Editing a minibinder against ribonuclease 3

The target is ribonuclease 3 from Acidobacteriota, possibly a single domain of the protein. The binding site is a mostly helical surface with both hydrophobic and charged side chains.

Target sequence: MRPDLSSLESAIGHQFGNRELLERALTHSSHVHEQGIAGGAPLEDNEQLEFLGDSILGFLISETLVERLPGYSEGRLSKLKAHIVSAVHLYGVAERLQLGQYLQLGRGEEMSGGRSKRTLLVDALEALLAALYWTPASTKRAILSNNA

The starting binder has 63 residues in three helices: MITELEELAEQLSEDGLSVTSAIEILIMAAILKLAGQEVSSEVLDEALDIIVKYFDEEEEEEQ

All structures and outcomes here are computed predictions, plausible but unverified by experiment. Each trial edits the parent sequence, meaning the best binder so far. Edited positions always belong to the binder, and the residues they touch belong to the target. Every trial combines several edits, so no outcome can be assigned to one alone.

1. The edits are M to Y at position 1, I to R at 27, A to F at 30 and D to Y at 45. On the target, M1 touches A11 and L97, I27 meets H89 and V93, A30 meets L60, and D45 forms a salt bridge with R68. Does this variant bind better than the parent sequence, worse, or the same? Prediction: Worse, so the edits are dropped. The binder shifts, with R27 hydrogen bonding to the target backbone at V88, Y91 and G92, and F30 lying against L57, L60 and I61. Y1 adds contact with I12, and Y45 trades the salt bridge for a hydrogen bond to E67. Charge and bulk on the hydrophobic face of helix 2 may force the shift.

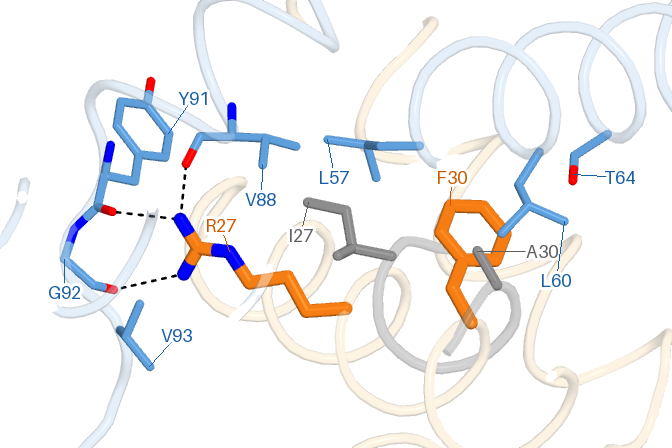
I to R at position 27 and A to F at 30 near target L57, L60, V88 and V93, with old side chains gray, new ones orange and target residues blue. Throughout, dashed lines are the polar contacts of just the one model drawn; the text follows the consensus of the predictions, so the two can differ.

2. Binder E4 pairs with target R96, I51 grazes L80, F55 rests on L80 and H83, and E59 grazes K79. How is the favourability of binding affected by E to Q at position 4, I to N at 51, F to Y at 55 and E to K at 59? Prediction: It goes down, and the parent sequence stays. Q4 hydrogen bonds to the R96 backbone, N51 makes only faint contacts, Y55 leaves H83 for K79, and K59 has no lasting partner. Added polarity beside the hydrophobic target L80 may be the cost.

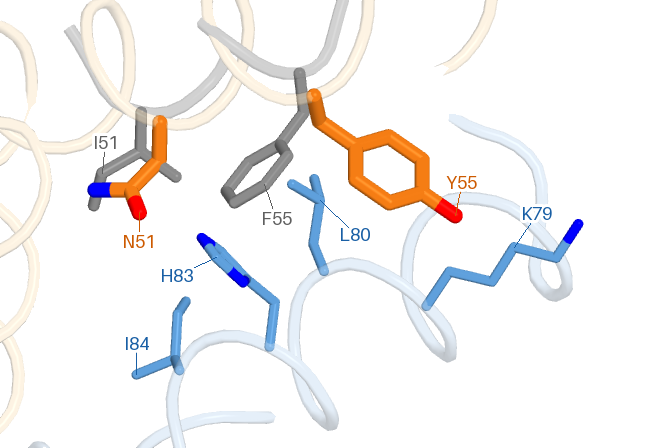
F to Y at position 55 and I to N at 51, with target K79, L80, H83 and I84.

3. Binder L8 leans on target R96, L17 lies in a loop off the interface, and V52 touches L69 and Y72. True or false: L to F at position 8, L to P at 17 and V to E at 52 weaken binding? Prediction: False; binding hardly shifts, and the edits are not kept. F8 still meets R96, P17 stays clear, and E52 hydrogen bonds to Y72, perhaps offsetting its lost contact with L69.

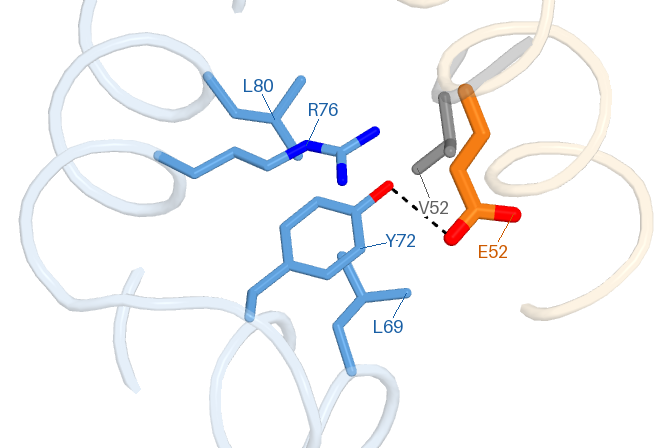
V to E at position 52, with target L69, Y72, R76 and L80.

4. The edits are S to A at position 21, L to G at 32 and L to F at 34. S21 and L32 only brush target R96 and I12 respectively, while L34 sits among I56, L60, L129, L132 and Y133. Is binding better, worse, or the same? Prediction: About the same, so the parent sequence stands. A21 and G32 make no lasting contact, and F34 keeps the leucine's partners. This pocket seems able to accept a nonpolar ring.

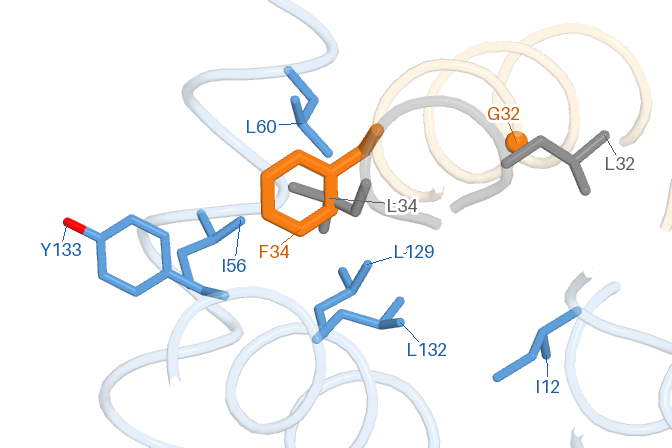
L to F at position 34 and L to G at 32, with target I12, L60, L129, L132 and Y133.

5. Binder E4 forms a salt bridge with target R96, while T3, E60 and E61 have no regular partners. What happens to the favourability of binding with T to E at position 3, E to D at 4, and E to K at both 60 and 61? Prediction: It goes up, and this becomes the parent sequence. The shorter D4 only grazes R96, and the others remain off the target, so contacts do not explain the gain. The lysines might ease repulsion within the binder's acidic tail.

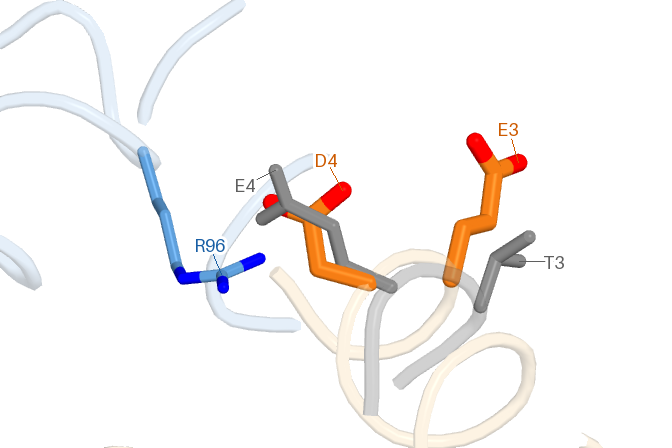
E to D at position 4 and T to E at 3, with target R96.

6. Binder I31 touches target L129, K33 pairs with E63, L34 fills its hydrophobic pocket, and I51 grazes L80. True or false: I to S at position 31, K to L at 33, L to E at 34 and I to T at 51 make a weaker binder? Prediction: True, it becomes far weaker and is discarded. S31 still touches L129 and T51 reaches I84, but L33 and E34 lose hold of the target. Burying a carboxylate among leucines is costly, which probably keeps E34 out of the pocket.

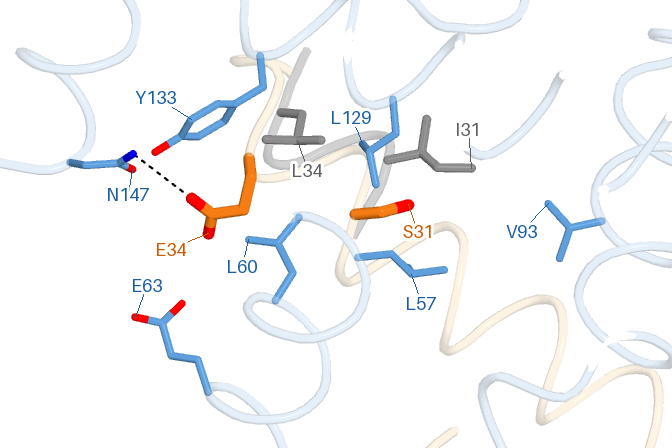
L to E at position 34 and I to S at 31, near target L60, E63, L129 and Y133.

7. The edits are L to Y at position 8, I to Q at 31, A to D at 35 and L to W at 44. L8 skims target R96, I31 meets L129, A35 lightly touches I12 through H14 and L132, and L44 rests on R68. Does the variant bind better, worse, or the same? Prediction: Worse, and it is set aside. Y8 hydrogen bonds to R96, Q31 moves to L132, D35 meets A137, and W44 adds T64. The binder slides and its M1 loses target A11 and L97, possibly because polar residues at 31 and 35 suit the hydrophobic surface poorly.

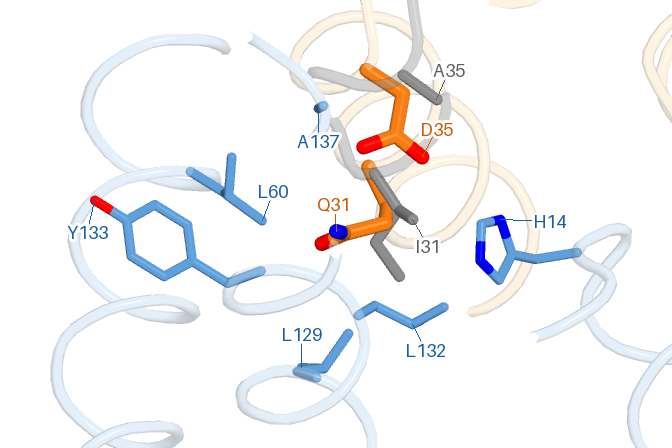
I to Q at position 31 and A to D at 35 near target H14, L129, L132 and A137, with the old binder laid onto the new pose.

8. Binder E24 touches target G92 and V93 and pairs with R96, A30 meets L60, and L34 occupies its pocket. How does the favourability of binding respond to E to D at position 24, A to G at 30 and L to P at 34? Prediction: It goes down, so the parent sequence stays. D24 keeps the salt bridge, but G30 scarcely reaches L60, and P34 loses I56. Glycine and proline probably also destabilize helix 2.

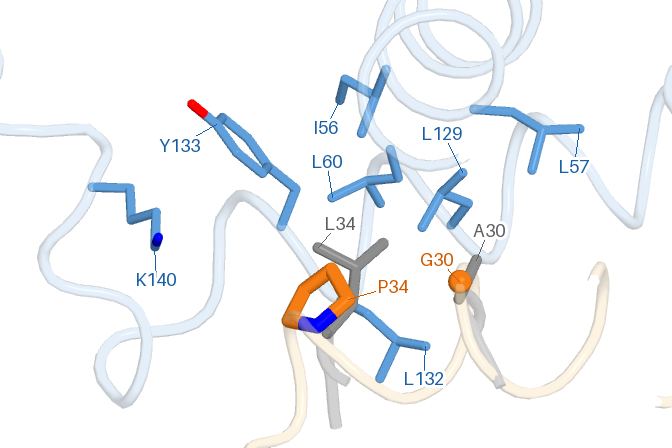
L to P at position 34 and A to G at 30, near target I56, L60, L129 and Y133.

9. Binder M1 contacts target A11 and L97, I27 lies on H89, L90 and V93, and L34 reaches I56 in its pocket. True or false: M to V at position 1, I to F at 27 and L to I at 34 weaken binding? Prediction: True, by a large margin, and the edits are dropped. V1 loses L97 and I34 loses I56, while F27 adds L57, I61 and I84. All remain hydrophobic, so shape is the likely problem: the ring may crowd its site, and the beta-branched residues may lack reach.

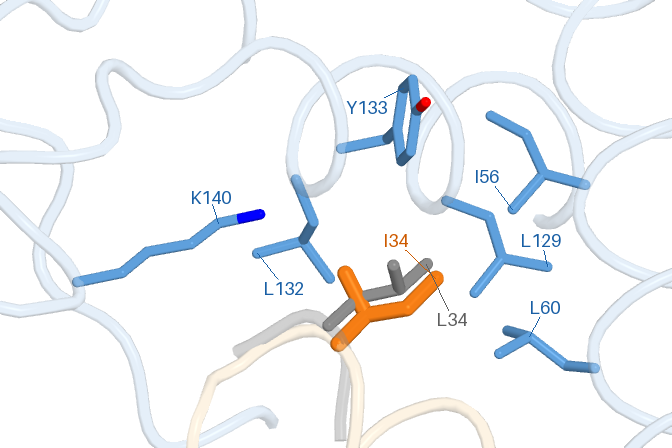
L to I at position 34, near target I56, L60, L129, L132 and Y133.

10. The edits are I to L at position 2, D to E at 4, L to I at 26 and F to L at 55. I2 shares a backbone hydrogen bond with target A11, D4 grazes R96, L26 meets I84, and F55 meets L80 and H83. Is binding better, worse, or the same? Prediction: About the same, and nothing carries forward. L2 loses the hydrogen bond, E4 regains the R96 salt bridge, and I26 and L55 keep the old partners. Small gains and losses may cancel.

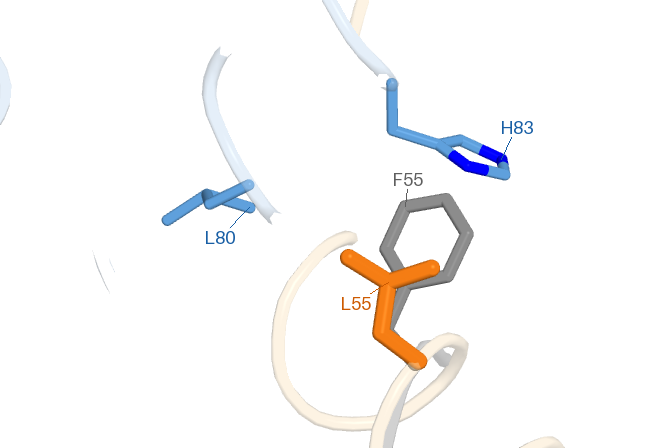
F to L at position 55, with target L80 and H83.

11. Binder V52 touches target L69 and Y72, while S13 and E62 are off the interface. How is the favourability of binding affected by S to K at position 13, V to I at 52 and E to N at 62? Prediction: It goes up, giving a new parent sequence. I52 extends to L80, while K13 and N62 stay clear. The extra carbon may fill this hydrophobic patch better, even though binder K33 loses its salt bridge and binder L34 no longer reaches I56.

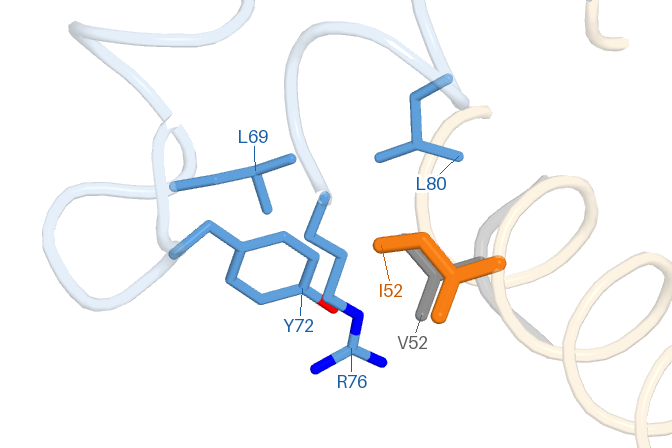
V to I at position 52, with target L69, Y72, R76 and L80.

12. Binder loop residues D15 and L17 have no lasting partners, and L26 rests on target I84. True or false: D to G at position 15, L to I at 17 and L to I at 26 make a weaker binder? Prediction: False, it becomes stronger and takes over as the parent sequence. I26 still meets I84, and the loop residues stay off the target. Elsewhere, binder D4 and K33 gain salt bridges to R96 and E63. The edited residues' contacts do not explain the gain, though glycine might relax the loop and help helix 2 settle.

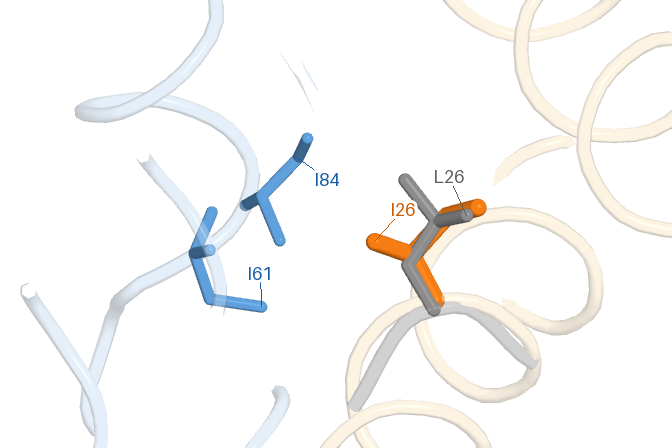
L to I at position 26, with target I61 and I84.

13. The edits are M to L at position 1, M to I at 28, L to H at 34 and V to T at 43. M1 touches target A11, I12 and L97, M28 meets V93 and R96, L34 sits in its pocket, and V43 has no partner. Does this variant bind better, worse, or the same? Prediction: Far worse, so it is discarded. L1 exchanges I12 for V93, I28 loses R96, and T43 stays clear. H34 keeps the pocket contacts and hydrogen bonds to the L129 backbone, which may not repay the cost of burying a polar ring.

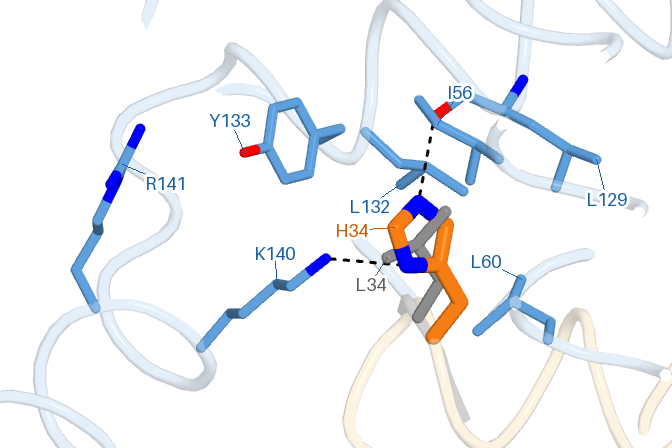
L to H at position 34, near target L60, L129, L132 and Y133.

14. Binder K33 pairs with target E63, A35 touches L132, I52 meets L69, Y72 and L80, and E59 brushes K79. What happens to the favourability of binding with K to I at position 33, A to L at 35, I to L at 52 and E to H at 59? Prediction: It goes down, and the parent sequence stands. I33 only skims T64, L35 adds H14, L52 keeps the same partners, and H59 has none. Losing the salt bridge at 33, along with that of binder D4, may contribute.

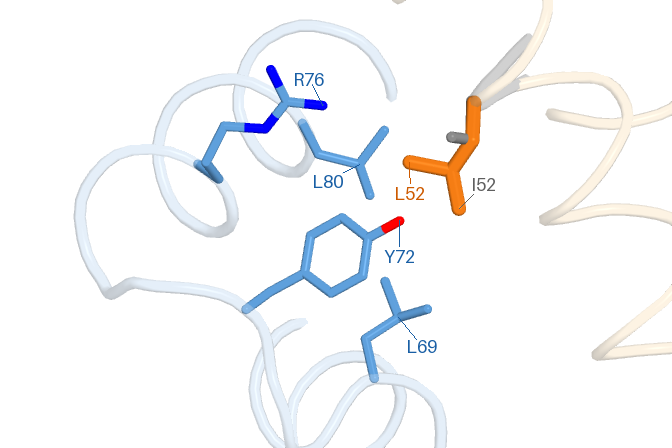
I to L at position 52, with target L69, Y72, R76 and L80.

15. Binder M1 contacts target A11, I12 and L97, L48 lies along R68, and F55 meets H83. True or false: M to S at position 1, L to Q at 48 and F to L at 55 weaken binding? Prediction: True, it becomes much weaker, and the edits are dropped. S1 keeps the backbone bond to A11 but loses I12 and L97, Q48 hydrogen bonds to R68, and L55 touches L80 and H83. Since L55 appears in the neutral trial 10, lost hydrophobic contact at position 1 or 48 is the likelier cause.

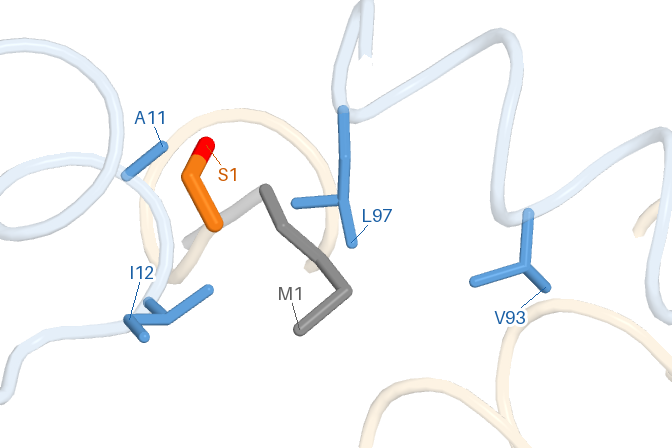
M to S at position 1, with target A11, I12, V93 and L97.

16. The edits are I to Y at position 23, A to L at 30 and L to Y at 34. I23 touches target I84 and H89, A30 meets L60, and L34 sits among L60, L129, L132 and Y133. Is binding better, worse, or the same? Prediction: Far worse, so the parent sequence stays. Y23 adds H83, L30 adds I61, and Y34 adds I56, K140 and L144, but binder K33 loses E63 and binder I52 loses L80. So much bulk on one helix face probably overfills the interface.

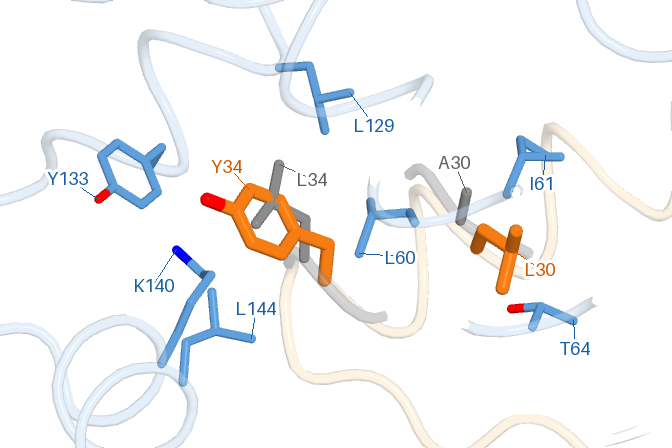
L to Y at position 34 and A to L at 30, near target L60, I61, L129, Y133, K140 and L144.

The best design comes from trial 12 and also carries the edits of trials 5 and 11. It is predicted to bind far better than the start, with a confidently modelled interface.

Final sequence: MIEDLEELAEQLKEGGISVTSAIEIIIMAAILKLAGQEVSSEVLDEALDIIIKYFDEEEKKNQ

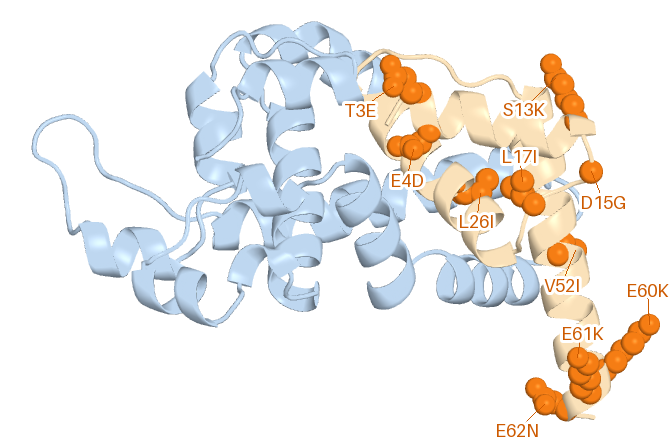
The final complex, with the target pale blue, the binder pale orange and side chains that differ from the start as orange spheres.

What does this target want from a binder? The predictions favor a hydrophobic face of moderate bulk on helix 2. Binder I23, I26, I27 and M28 cover the target surface around I84, H89 and V93, the small A30 fits against L60, and I31 meets L125 and L129. Position 34 suits leucine in the pocket of target L60, L129, L132 and Y133, with phenylalanine apparently tolerated.

Around this core, they favor methionine at binder position 1 against target I12 and L97, isoleucine at 52 against L69, Y72 and L80, and a nonpolar residue at 55. Salt bridges complete the modelled interface, joining binder D4 and E24 to target R96, K33 to E63, D45 to R68, and D56 to R76.

Judging from combined edits, the predictions disfavor polar or charged residues at binder positions 27, 31 and 34, bulky ones at 27 and 30, helix breakers at 30 and 34, and replacement of M1 or K33. Touching more of the target does not by itself improve predicted binding: the successful trials pair conservative interface edits with changes away from the contact surface.